# Changing a minibinder against a GRAM domain-containing protein

The target is a GRAM domain-containing protein from Curtobacterium.

Target sequence: MNGSRGDAERERLDAALLAEEVVLSVAEAKTIIPSTKGLLAITAARVIYTSKRRSWTADLHQAATVSLTRERSRGTIRITSASHVEVFSAKWDAASDLVNVLLTQQAALAEASP

Starting binder sequence: MLRRILKTDNMEIYASPDGRTIVVIFYVPPGETAAERLAEELALANEYIRRAVENREGKVELIFILRPRPQ

This is the structural model for those sequences.
């Protein structure tokens, strides 16, 4: 069922990347209101979400609190940037990996700051 | 009511009494090794988090905060 849809999802994500931008971690994730399935990805500089209905990005160097809530096999990721809060649900292992990569890239950006 | 349950050179972990809210604060050191230091601290934090999540039914909330290291 999801094989051919996986191709379309990845094509939408690839179209949202900047030139030469590389995905470091990606997983299927759902928004909550409305519940829409898509891909949530971390690059060296951004968090990117894409689905059929919407896309959203945030720069990682914006200081943010990230929370991760486990309930059963699901993880809920809350990303707070200056004026925005976005909430995503994913399988726990995927959510945990996304958050770990996000935090590592935030630290790498802090290193590069003049 | 959170209590500090772990302290390392660049990290503190706080937990609520029931263990269902865990706050991990990373203190990002100045200079070119911040990502490497955070990766090491994340490995320690992840082991603690795994145990906390594995041993509890229901909701567990994890909050991650990056702060500059104070002088």

All structures and binding effects here are computed estimates, not measurements, and would need experiments to confirm them.

## Trial 1: L to I at position 42

Problem: L42 lies on the binder's helix 1. From the starting design, the current lead, how does L to I at position 42 affect predicted binding?

Solution: Predicted binding is weaker, so the lead stays. L42 packs against the target's N100 and L103, while I42 keeps only L103. The binder's I63 gains contact with the target's S67. Isoleucine is just as greasy but shaped differently, which may be why N100 is lost.

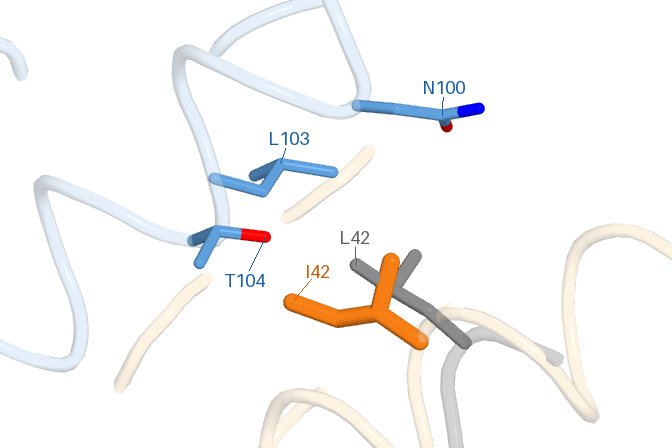
Close-up of L to I at position 42, old side chain gray and new one orange, with the target's N100, L103 and T104 in blue. The close-ups each come from a single predicted structure, whose polar contacts are dashed; the text follows the consensus of the predictions, so the two can differ.

## Trial 2: T to V at position 33 and L to M at position 66

Problem: Position 33 is in a loop and position 66 is on strand 4. What do T to V at position 33 and L to M at position 66 do together?

Solution: The pair makes a poorer predicted binder and is not kept. Yet the contacts grow: V33 gains a backbone hydrogen bond to the target's E111, where T33 has only a glancing touch, and M66 reaches L103 and A107 as well as the Q106 that L66 already covers. The contacts don't explain the result, and neither change can be singled out.

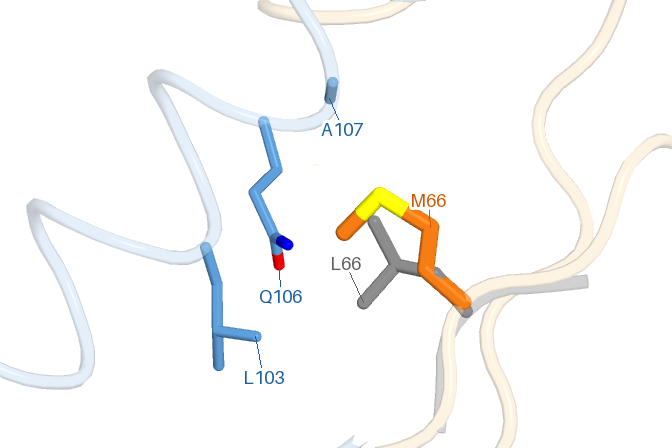
Close-up of L to M at position 66, with the target's L103, Q106 and A107.

## Trial 3: V to D at position 53

Problem: V53 is on helix 1. What follows from V to D at position 53?

Solution: Predicted affinity is far lower, and the lead is unchanged. V53 rests against the target's R70; with D53 the model finds no pose it can trust. Opposite charges might suggest a good match with R70, but aspartate also gives up valine's nonpolar surface, and that loss may matter more.

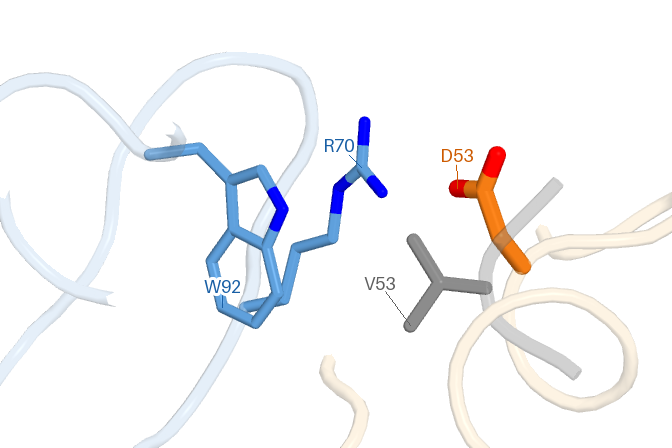
Close-up of V to D at position 53, with the target's R70 and W92.

## Trial 4: A to D at position 34

Problem: A34 is on helix 1. How does the design respond to A to D at position 34?

Solution: It becomes a far poorer predicted binder, so A34 remains. In the lead, A34 packs against the target's E111 and bonds to it through its backbone. No reliable pose emerges with D34. Two negative charges close together, D34 and E111, probably repel.

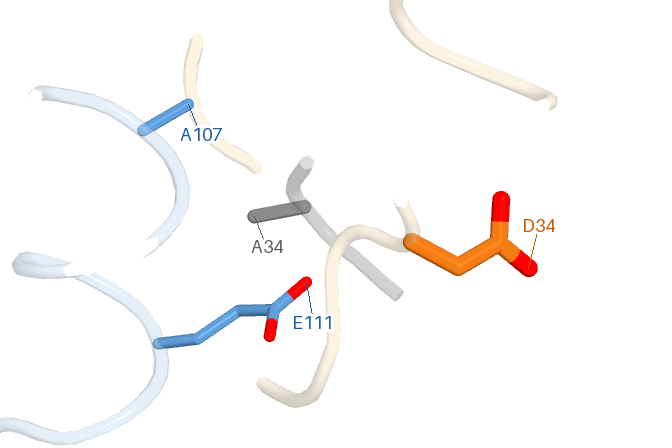
Close-up of A to D at position 34, the variant laid onto the earlier design's pose, with the target's A107 and E111.

## Trial 5: V to Y at position 28 and L to S at position 62

Problem: Position 28 is on strand 3 and position 62 on strand 4. What is the joint effect of V to Y at position 28 and L to S at position 62?

Solution: Predicted binding is far weaker, and both changes are dropped. V28 only grazes the target's A110, whereas L62 packs on L68 and W92 and pairs with L68 backbone to backbone. The variant yields no dependable pose. Small, polar serine may cover L68 and W92 poorly, but the trial cannot separate it from Y28.

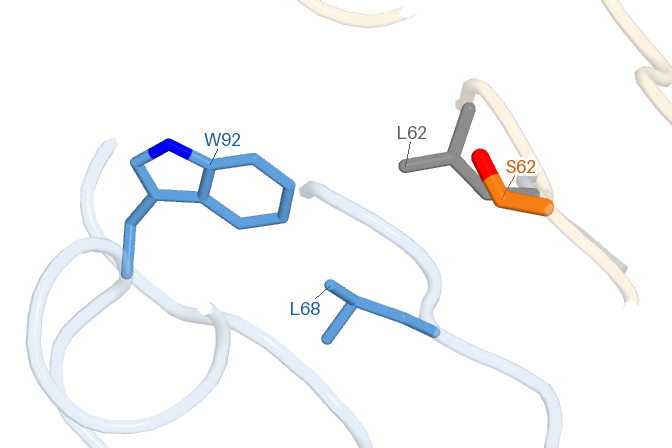
Close-up of L to S at position 62, with the target's L68 and W92.

## Trial 6: E to N at position 32

Problem: E32 sits in a loop. What does E to N at position 32 do?

Solution: The variant is a far poorer predicted binder, and E32 stays. E32 has only a slight contact with the target's E111, yet the variant is modelled in a different pose, where N32 has no lasting contact with the target. So small a contact doesn't explain so large a drop.

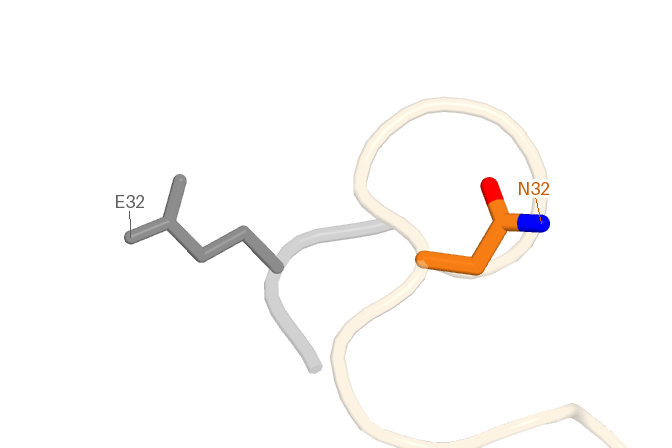
Close-up of E to N at position 32, the old binder laid onto the new pose, with no target residue close enough to be drawn.

## Trial 7: V to A at position 60

Problem: V60 is on strand 4. How does V to A at position 60 change the prediction?

Solution: Predicted affinity is far lower, and the lead keeps V60. V60 pairs with the target's R70 through backbone atoms on both sides, but the model gives no confident placement for A60. Since alanine also has a backbone, the listed contact doesn't explain the loss; the smaller side chain is only a suspect.

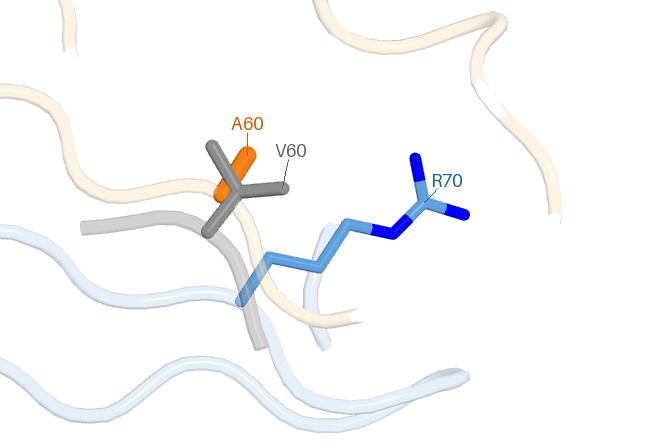
Close-up of V to A at position 60, with the target's R70.

## Trial 8: F to Q at position 64

Problem: F64 is on strand 4. What happens with F to Q at position 64?

Solution: Predicted binding is far weaker, so F64 is retained. F64 packs on the target's V99 and L103 and shares a backbone-to-backbone hydrogen bond with V66. Q64 leaves the model without a convincing pose. Polar glutamine is likely a poor partner for greasy V99 and L103.

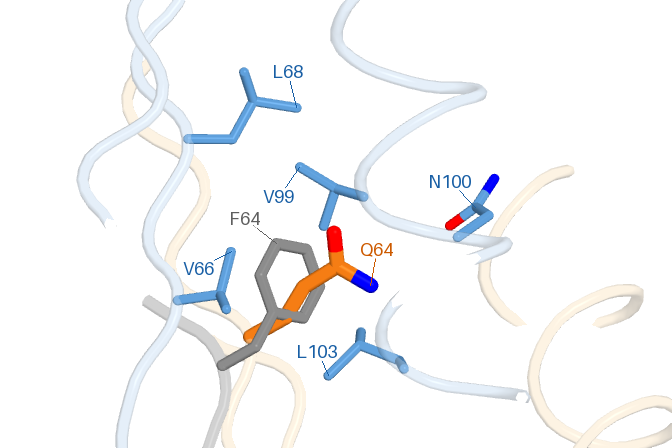
Close-up of F to Q at position 64, with the target's V66, L68, V99, N100 and L103.

## Trial 9: A to L at position 35

Problem: A35 is on helix 1. Does A to L at position 35 help or hurt?

Solution: It gives a far poorer predicted binder and goes no further. A35 packs on the target's A108 and makes a backbone hydrogen bond to E111; L35 has no pose the model supports. Leucine is much larger, and there may be no room for it beside A108.

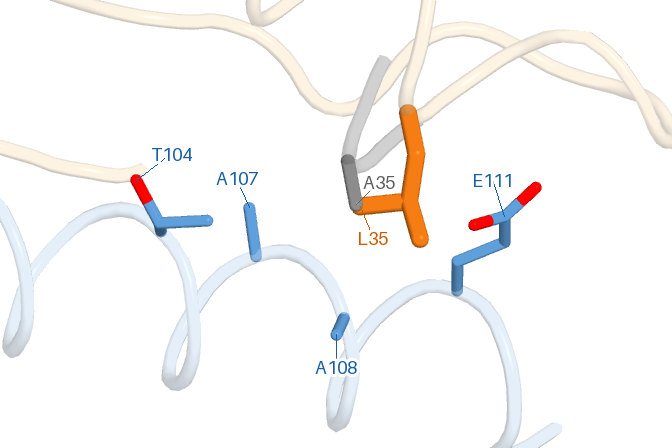
Close-up of A to L at position 35, with the target's T104, A107, A108 and E111.

## Trial 10: A to R at position 34 and A to R at position 39

Problem: Both positions are on helix 1. What do A to R at position 34 and A to R at position 39 do together?

Solution: The pair is a better predicted binder, and the current lead now carries R34 and R39. R34's side chain hydrogen-bonds to the backbone of the target's A107, A108 and A110, packs on A107 and A108, and forms a salt bridge with E111. R39 merely brushes T104, where A39 has no steady contact. V28 gains A107, while A35 loses its backbone bond to E111. Positive R34 suits negative E111, though the trial doesn't isolate its share.

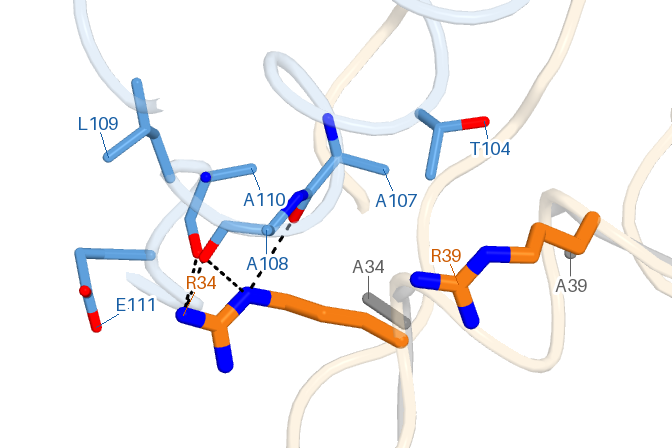
Close-up of A to R at positions 34 and 39, with the target's T104, A107, A108, L109, A110 and E111.

## Trial 11: F to Y at position 64

Problem: Position 64, on strand 4, returns. What is the effect of F to Y here?

Solution: Predicted affinity is higher, and Y64 joins the lead. Y64 keeps all of F64's contacts: packing on the target's V99 and L103, and backbone pairing with V66. Keeping the aromatic ring probably preserves that packing, but the contacts don't show where the gain comes from.

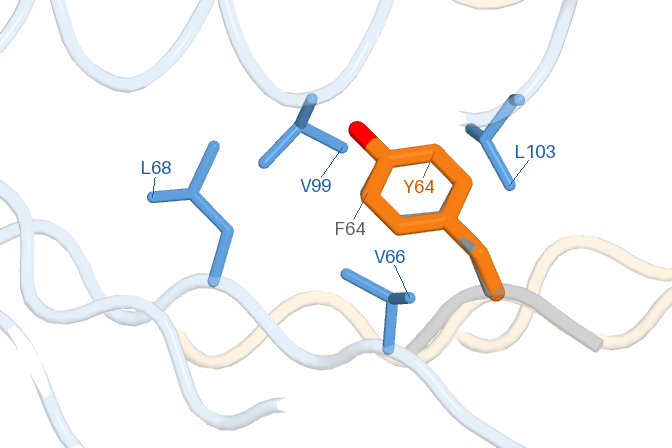
Close-up of F to Y at position 64, with the target's V66, L68, V99 and L103.

## Trial 12: L to Y at position 62

Problem: Position 62, also on strand 4, is L in the lead. What does L to Y do?

Solution: The result is a far poorer predicted binder, so L62 stays. L62 packs on the target's L68 and W92 and pairs with L68's backbone; Y62 leaves no trustworthy pose. Tyrosine's bulk may not fit here.

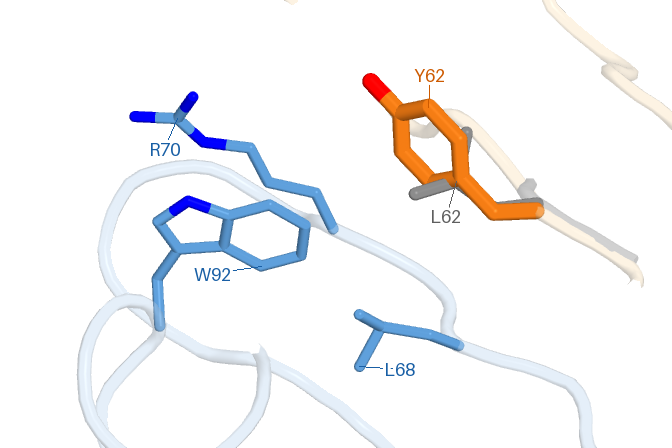
Close-up of L to Y at position 62, with the target's L68, R70 and W92.

## Trial 13: E to G at position 32

Problem: The loop residue E32 is changed again. How does E to G at position 32 fare?

Solution: Predicted binding is far weaker, and the lead keeps E32. G32 itself lightly touches the target's A110 and E111, where E32 has no steady contact. Elsewhere, V28 and R34 lose their packing on A107, and R34 loses its hydrogen bond to A107's backbone. Why a change at position 32 costs these contacts is unclear.

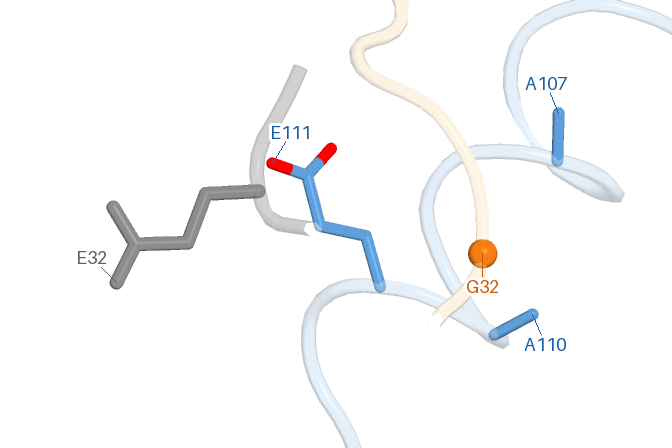
Close-up of E to G at position 32, the old binder laid onto the new pose, with the target's A107, A110 and E111.

## Trial 14: L to M at position 38 and V to I at position 60

Problem: Position 38 is on helix 1 and position 60 on strand 4. What do L to M at position 38 and V to I at position 60 do together?

Solution: Predicted affinity is about the same, and the lead stays as it is. M38 keeps the target's L103 and A107 but loses T104, which R39 now packs against. I60 keeps V60's backbone pairing with R70. V28 and L66 lose A107, and K59 loses E71. Both new side chains are still nonpolar, which may be why little changes overall.

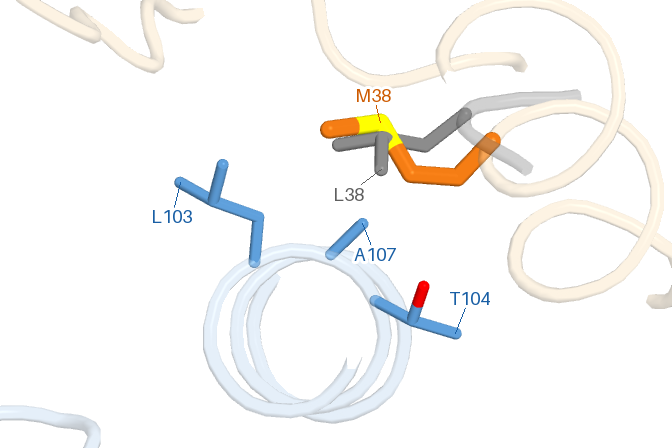
Close-up of L to M at position 38, with the target's L103, T104 and A107.

## Trial 15: N to D at position 46

Problem: N46 is on helix 1. What does N to D at position 46 do?

Solution: The variant is a far poorer predicted binder, and N46 remains. Both N46 and D46 hydrogen-bond to the target's N100, so the contacts don't account for the drop. The added negative charge is a possible cause, no more.

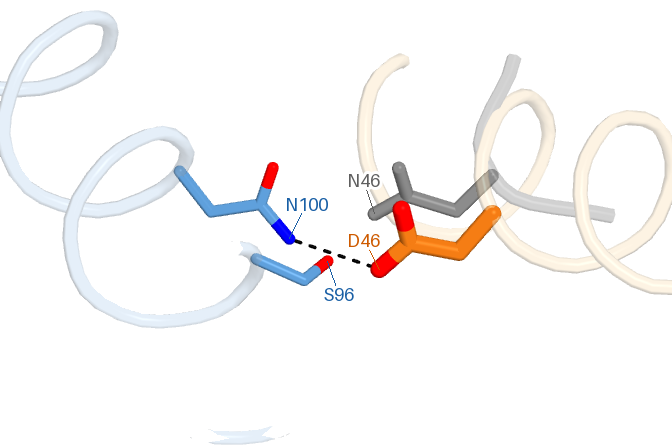
Close-up of N to D at position 46, with the target's S96 and N100.

## Trial 16: L to I at position 62

Problem: Position 62 is tested with another nonpolar side chain. What does L to I do?

Solution: Predicted binding is stronger, and I62 enters the lead. I62 keeps the backbone pairing with the target's L68, but the packing on L68 and W92 is no longer seen, and K59 loses E71. The contacts don't explain the gain.

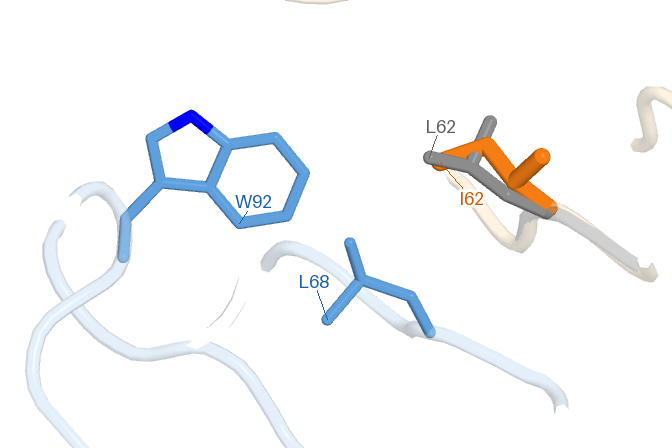
Close-up of L to I at position 62, with the target's L68 and W92.

## The overall best design

The best design carries R34, R39, I62 and Y64, and is a far better predicted binder than the starting design.

Final binder sequence: MLRRILKTDNMEIYASPDGRTIVVIFYVPPGETRAERLREELALANEYIRRAVENREGKVEIIYILRPRPQ

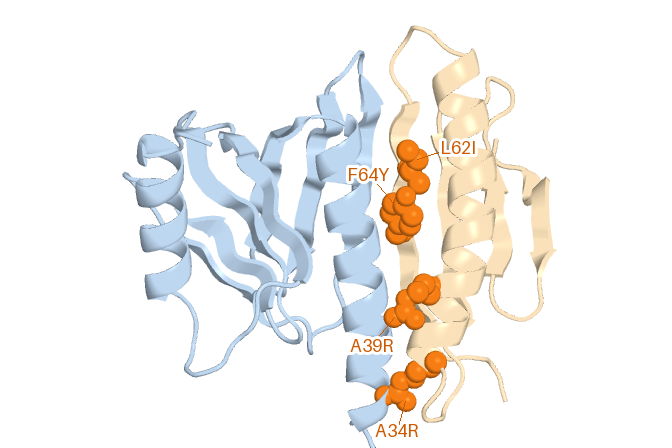
The whole final complex, target pale blue and binder pale orange, with the side chains that differ from the start as orange spheres.

## What this target wants from a binder

The predictions favor a helix and a strand working together. On helix 1, L38 and L42 supply nonpolar packing around the target's L103, and N46 bonds to N100. Methionine at 38 seems tolerable, though it was tried only alongside I60; isoleucine at 42 and aspartate at 46 are disfavored. Position 35 favors small alanine over leucine beside A108.

Near E111, position 34 favors arginine over aspartate, with the caution that R34 arrived together with R39. At position 53, valine beside R70 is preferred to aspartate.

On strand 4, positions 60, 62 and 64 pair with the target's R70, L68 and V66 through their backbones, yet their side chains still matter. Position 60 favors valine over alanine, and position 62 favors isoleucine, then leucine, over tyrosine. Serine at 62 also looks poor, but it was tried only with Y28. Position 64 wants an aromatic ring against V99 and L103, tyrosine more than phenylalanine, and not glutamine.

Finally, the predictions favor leaving E32 alone, even though it has little contact with the target: both asparagine and glycine fare far worse there.